The target is a TIGR02594 family protein from an uncultured Caudovirales phage.

Target sequence: MKPQQTHLPNTPELMIQVALGEVGYVEGPKDNETKYGAFTKHNFQPWCGSFLMWCAKKAGVTIPNVVSVIDGMEAFKQLDRLREKPRVGDLAFFNFTKGPIPQHVGLVVEVNQAGVITCVEGNTSSKNQANGGQVEKKPRPTLFVLAYGRPKYTKPATEKVASDANN

Starting minibinder sequence: MSDDFDGYSDESIIEMLRMIARRIAEGGASEETLQVASRLAAELQERHKDFDRPLYEKVKRGLENGEYGYKELAEILEEFADRVEARLQ

Here is the predicted structure of the unmutated complex.
């Protein structure tokens, strides 16, 4: 039995707890076959966005549909919820090549020193894994992040209303 | 500002350095890119005391002093990553 957590729905803490609980999940037996793709009805496709939709559902977090990473980042932009600097609980939209088009998305679970974040990501693999895509917790240089989509999490009643747009 | 990589495995740091090497080979060597690469390489060098000093000096010259073109710098970074990875056996 897992230790009881006191995290409330629609919070970064619960979103992260849900995502960390999935670390080690491997797609299959078919390529890109996952419970996350099944949940979003986009199975057998790249599933980094479907993973986060699944996590958001479990955590009670309202996010735009990020199954398409391109459409997902645009939706956060239209909501005025894209940010330039990371915060724990953000969705990091990655481009690993050159250009403005996102290719991948992960959940920020830690903001390290300048230049590195830690994410939980679906549909990723480490160099030491031959099993296809997985859910992994891994560091990413922030230079690969185009923008951070910041869900509108529920704030604690005693929390001062600081600008969510700033660090 | 101190860099805090203590929670990252050598494998994770190597992967980040290889990602940066690929970005550099594709024509991207912003000052931020070089600074992050320098911090990652220094961390690996510190963890692996007495590791291949001539190669690390090439890494430093490329990242800090701009002594190599993008393709060659990327190859040097990949070679450094390979050498560190080989030590993890």

All structures and binding outcomes here are computed predictions, with no laboratory measurements behind them.

The first design gave the binder glutamine in place of both Asp3 and Arg23, and phenylalanine in place of Glu32. Its predicted engagement with the target was severely impaired relative to the starting sequence, which remained the reference. Arg23, in the binder's first helix, had hydrogen-bonded to the target backbone at Asn95 and Thr97 and rested against Phe144. Asp3 had no steady contact, and Glu32 only grazed the target. The shorter glutamine may have fallen short of arginine's partners, but the variant could not be placed reliably, and no single change could be blamed.

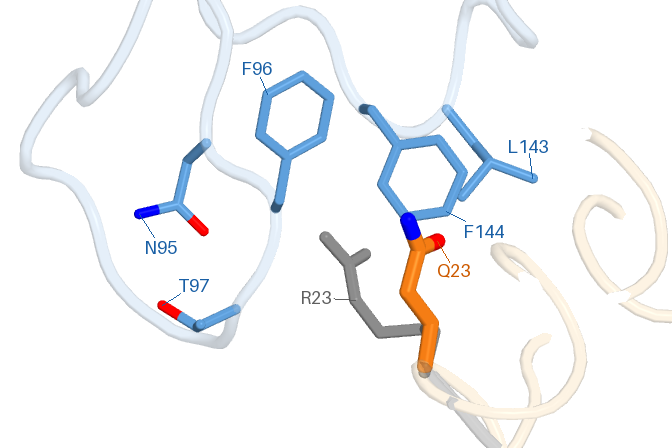
Glutamine in place of binder Arg23, laid onto the earlier pose near target Asn95, Thr97 and Phe144, with the old side chain gray, the new one orange and target residues blue. In every panel, a dashed line is a polar contact in that particular model; the text follows the consensus of the predictions, so the two can differ.

Tyrosine in place of Met16, together with valine in place of Ile20, was a predicted loss for binding. Both sat on the nonpolar face of the first helix, Met16 against the target's Val116, Pro139 and Pro141, and Ile20 against Pro141 and Leu143. The new pose was uncertain. Plausibly, a rigid ring fitted less well than flexible methionine, or valine, one carbon smaller than isoleucine, left a gap.

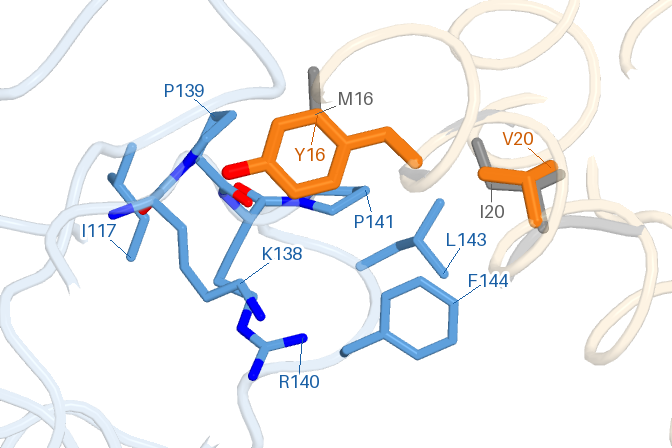
Tyrosine in place of binder Met16 and valine in place of Ile20, laid onto the earlier pose near target Pro139, Pro141 and Leu143.

Next came methionine in place of Glu11. This binder was predicted to bind about as strongly as the reference, and the change was not kept. Neither side chain made steady contact from this spot in the first helix, so the added nonpolar surface apparently had nothing to cover. Elsewhere, the binder's Tyr8 stopped leaning on the target's Asn112, at no evident cost.

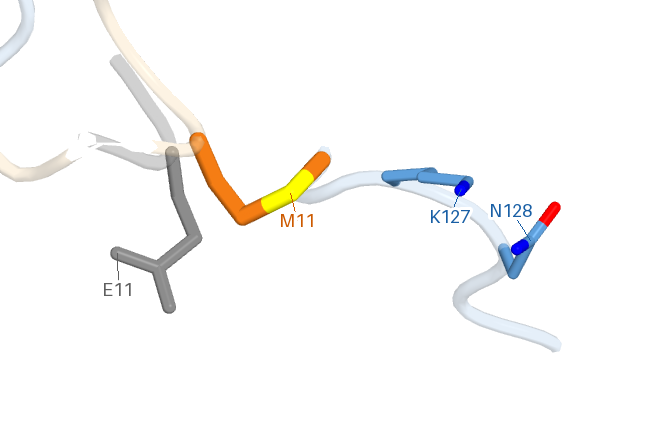
Methionine in place of binder Glu11, with target Lys127 and Asn128.

With tryptophan in place of Tyr8, phenylalanine in place of Met19 and aspartate in place of Glu32, engagement was expected to be impaired. From the binder's opening loop, Tyr8 had hydrogen-bonded to the target's Asn112 and Thr118 and lain against Val116 and Pro139. Met19 had nestled against target Phe96 and Phe144. Either larger ring might have crowded its site, although no dependable pose emerged to show it.

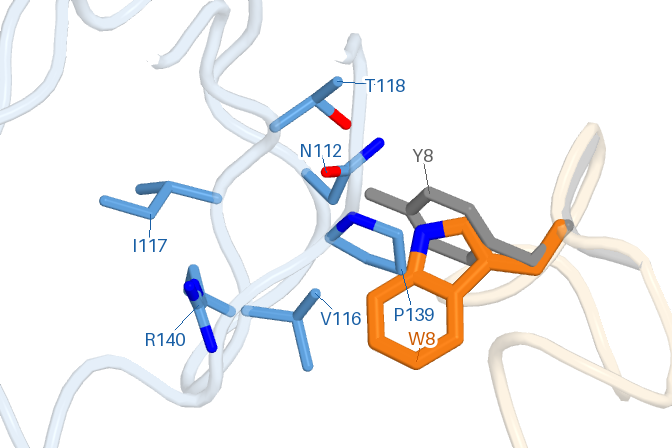
Tryptophan in place of binder Tyr8, laid onto the earlier pose near target Asn112, Val116, Thr118 and Pro139.

Lysine in place of Glu15, valine in place of Ile20 and proline in place of Gly27 added up to a predicted loss. The binder's Glu15 had formed a salt bridge with the target's Lys138, so lysine would bring like charges together. Valine again trimmed a nonpolar contact, and proline restricted the loop after the first helix. Any of these could have mattered, and the binder's position was left unresolved.

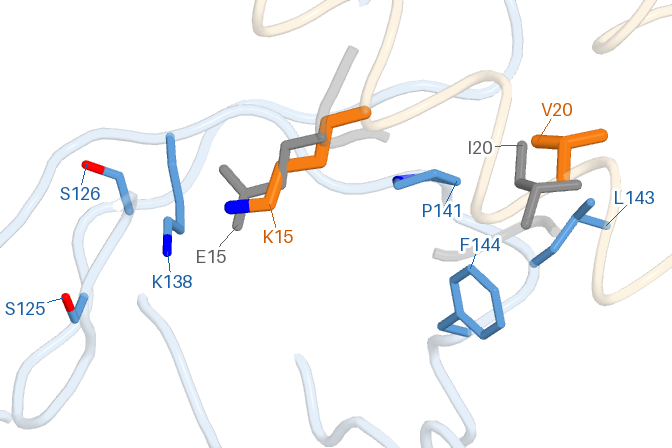
Valine in place of binder Ile20 and lysine in place of Glu15, with target Lys138, Pro141 and Leu143.

Histidine in place of Thr33 was tested alone. The binder was predicted to bind more weakly than the reference. Thr33, in the second helix, had only brushed the target's Leu143, yet replacing it left no trustworthy pose. That slight contact did not explain the loss, though there may have been too little room for a ring.

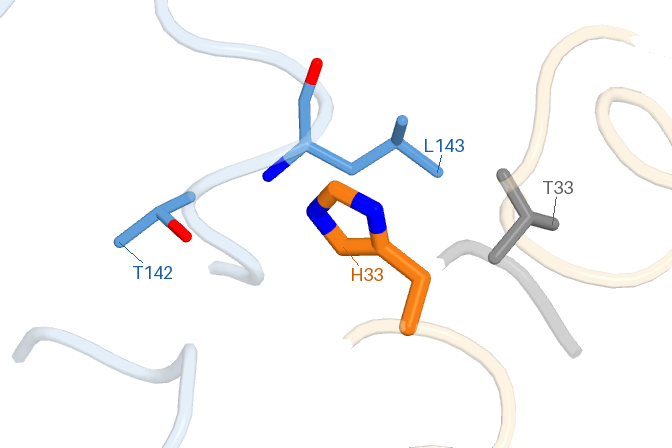
Histidine in place of binder Thr33, with target Thr142 and Leu143.

When the binder took on leucine in place of Glu26, its predicted engagement was preserved, and the reference stayed as it was. At the end of the first helix, Glu26 had skimmed the target's Phe96, Thr97 and Lys98. Leucine settled against Thr97, while binder Tyr8 again lost its packing against Asn112. The new contact at this edge brought no net benefit.

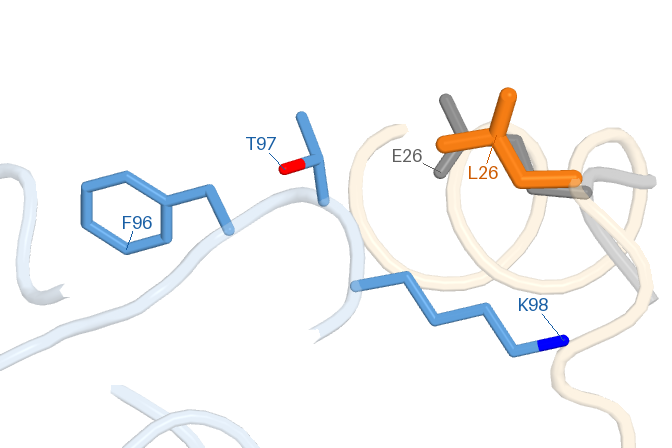
Leucine in place of binder Glu26, with target Phe96, Thr97 and Lys98.

Phenylalanine in place of Arg23, paired with leucine in place of Gly27, was a large predicted loss. Phenylalanine could not supply arginine's hydrogen bonds to the target backbone. Gly27 had hardly touched the target's Lys98, but glycine allows turns that other residues resist, so leucine may have distorted the binder's loop. With no reliable pose, the two effects could not be separated.

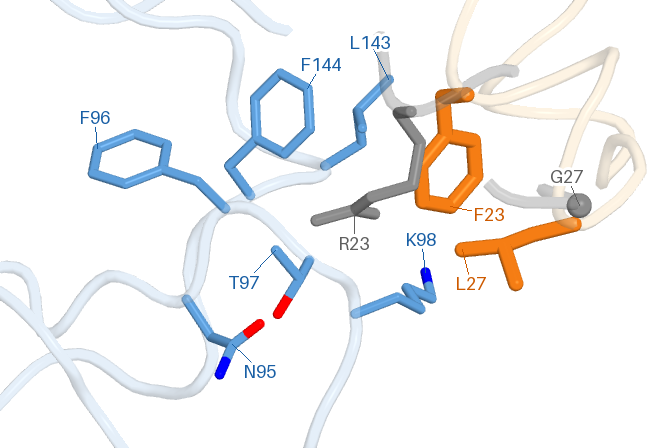
Phenylalanine in place of binder Arg23 and leucine in place of Gly27, with target Asn95, Thr97, Lys98 and Phe144.

Another design put aspartate in place of Ser12. It was predicted to bind more strongly and became the reference. This residue in the first helix lay against the target's Pro139 both before and after, and binder Tyr8 once more gave up its packing against Asn112, so the contacts offered no clear explanation. The negative charge may have suited a region containing the target's Lys127 and Lys138, or steadied the start of the helix, where aspartate is often favorable.

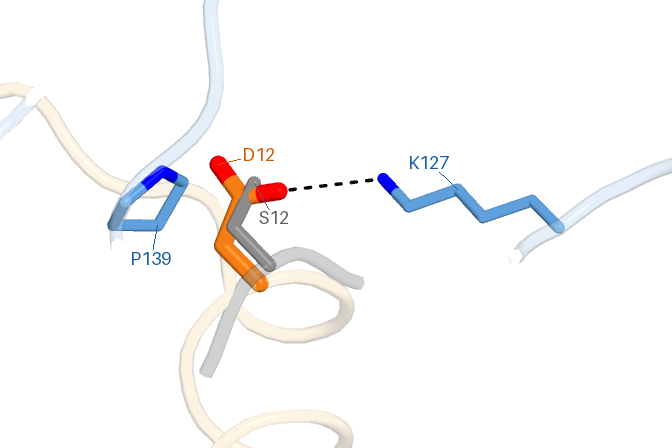
Aspartate in place of binder Ser12, with target Lys127 and Pro139.

With phenylalanine in place of Met16 and histidine in place of Glu32, predicted engagement was severely impaired. In the new reference, Glu32 hydrogen-bonded from the second helix to the target's Thr142, while Met16 still covered Val116, Pro139 and Pro141. The variant found no convincing pose. As with tyrosine earlier, a ring at position 16 may have fitted poorly, though neither ring was tested alone.

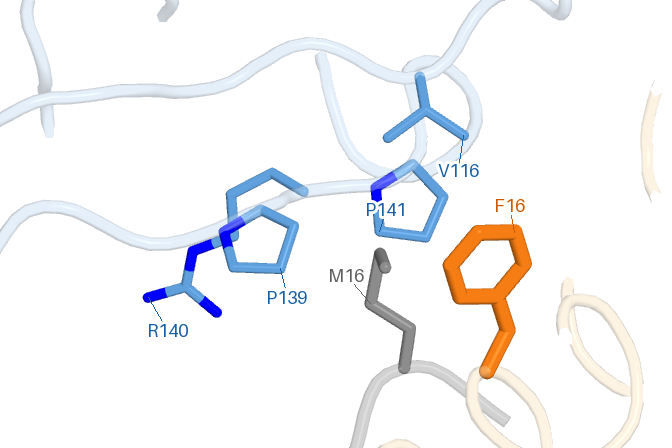
Phenylalanine in place of binder Met16, with target Val116, Pro139 and Pro141.

Proline in place of Glu15 and methionine in place of Val36 together made a predicted loss. Methionine reached from the second helix to the target's Gly115, Val116 and Leu143, where valine had only grazed Ala114 and Gly115, and binder Arg39 gained a hydrogen bond to the backbone of Ala114. However, the salt bridge to Lys138 vanished, as did the packing of binder Phe5 against Ala114, Ile20 against Pro141 and Arg23 against Leu143. Proline may have bent the first helix, or methionine may have nudged it off its site.

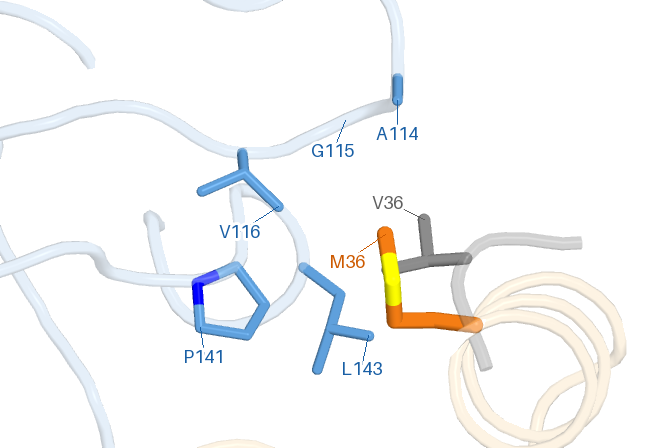
Methionine in place of binder Val36, with target Gly115, Val116 and Leu143.

Leucine in place of Glu15 was then combined with glutamate in place of Gly27. This binder was expected to bind more weakly than the reference. The new glutamate rested against the target's Lys98, but leucine made only glancing contact with Lys138. The added contact apparently did not make up for losing the salt bridge, the glycine's flexibility, or both.

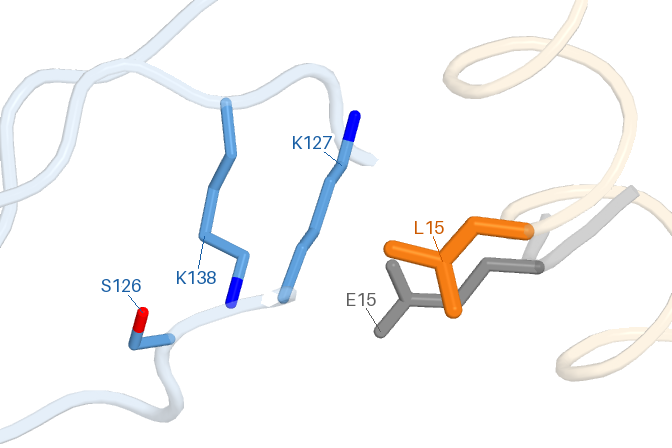
Leucine in place of binder Glu15, with target Ser126, Lys127 and Lys138.

Given alanine in place of Asp4, isoleucine in place of Tyr8 and histidine in place of Arg23, the binder showed enhanced predicted engagement, and all three changes were carried forward. Position 4 lost its backbone hydrogen bond to the target's Asn112 and most of its contact with Ala114. Isoleucine kept tyrosine's contact with Pro139 but not those with Val116 and Thr118. Histidine stayed against Leu143 and Phe144 without arginine's hydrogen bonds to Asn95 and Thr97.

These lost contacts did not explain the gain, and no one change could be credited. Arginine's hydrogen bonds were evidently dispensable here, so the earlier losses with glutamine and phenylalanine may instead have reflected side-chain fit or their companion changes.

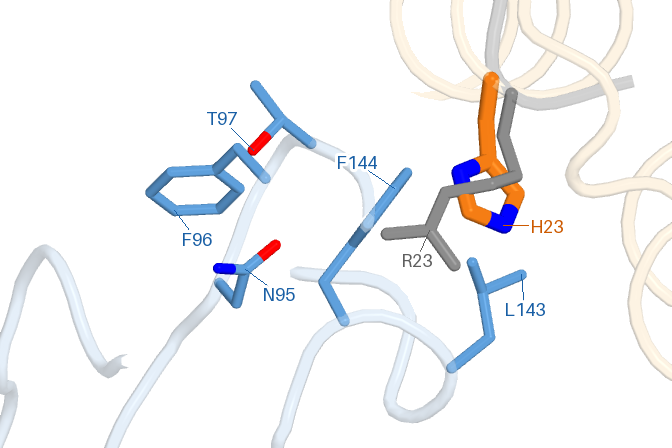
Histidine in place of binder Arg23, with target Asn95, Thr97, Leu143 and Phe144.

Serine in place of Ala4, along with leucine in place of Ala81, was a predicted gain, and this design became the reference. Position 4 recovered its backbone hydrogen bond to the target's Asn112. The backbone of binder His23 gained one to Lys98, while Glu32 lost its bond to Thr142. Position 81, in the fourth helix, had no steady target contact either way. Serine may have settled the opening loop, or leucine may have firmed up the binder's fold.

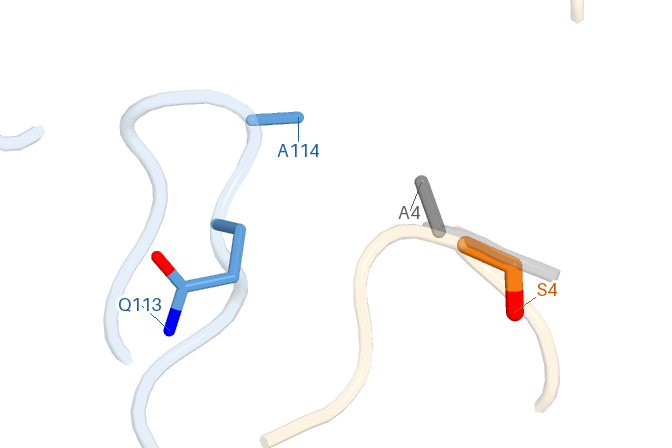
Serine in place of binder Ala4, with target Gln113 and Ala114.

Arginine in place of Phe5, aspartate in place of Glu11 and lysine in place of Glu15 were evaluated together. The binder was predicted to bind more weakly than the reference. Phe5 had covered the target's Ala114 and Val116, and Glu11 had by now come to rest against Lys127, but neither replacement held a steady contact. Lys15 traded the salt bridge with Lys138 for a hydrogen bond to the backbone of Ser126. That bond, and one from binder Arg39 to the backbone of Ala114, seemingly fell short of what was lost.

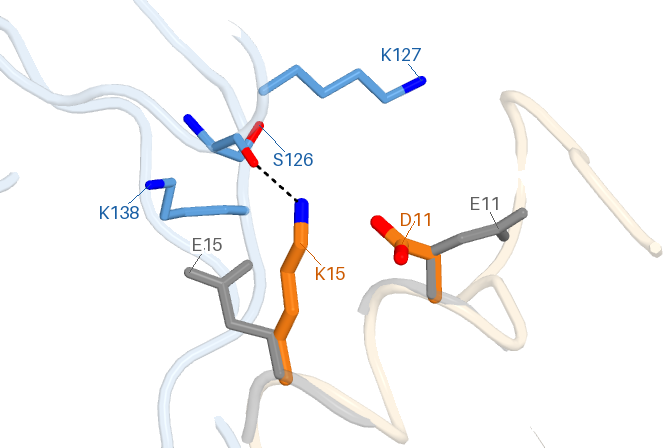
Lysine in place of binder Glu15 and aspartate in place of Glu11, with target Ser126, Lys127 and Lys138.

The best design overall carried Ser4, Ile8, Asp12, His23 and Leu81. It had a confidently modelled interface and was predicted to bind far better than the start.

Final sequence: MSDSFDGISDEDIIEMLRMIARHIAEGGASEETLQVASRLAAELQERHKDFDRPLYEKVKRGLENGEYGYKELAEILEEFLDRVEARLQ

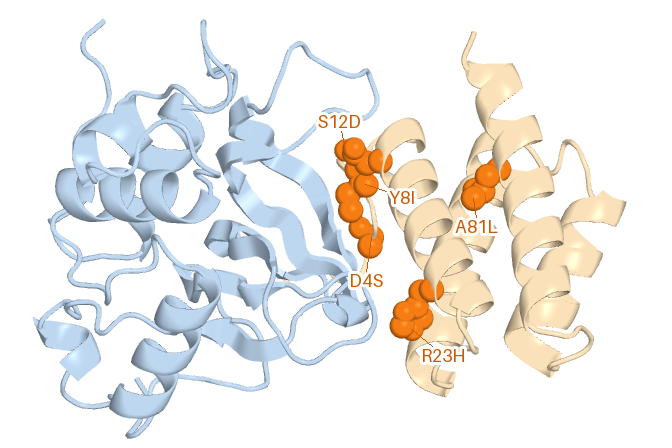
The whole final complex, with the target pale blue, the binder pale orange and side chains that differ from the start as orange spheres.

Against this target, the predictions favored a first helix with flexible or branched nonpolar side chains: Met16 over the target's Val116, Pro139 and Pro141, Met19 against Phe96 and Phe144, and Ile20 against Pro141 and Leu143. Compact, polar His23 continued that face over Leu143 and Phe144. In the opening loop, Phe5 and Ile8 covered the target's Ala114, Val116 and Pro139. Backbone hydrogen bonds held both ends, from binder positions 2 and 4 to Gln113 and Asn112, and from positions 23, 26 and 28 to Lys98.

The predictions also favored acidic side chains near the target's Lys127 and Lys138. Asp12 was the only gain isolated to one change, and every design that replaced Glu15, the partner of Lys138, fared worse. Histidine at binder position 33 was unfavorable on its own. Rings at 16 or 19, tryptophan at 8, valine at 20, arginine at 5 and replacements for Gly27 or Glu32 also looked worth avoiding, though each was only ever tested alongside other changes.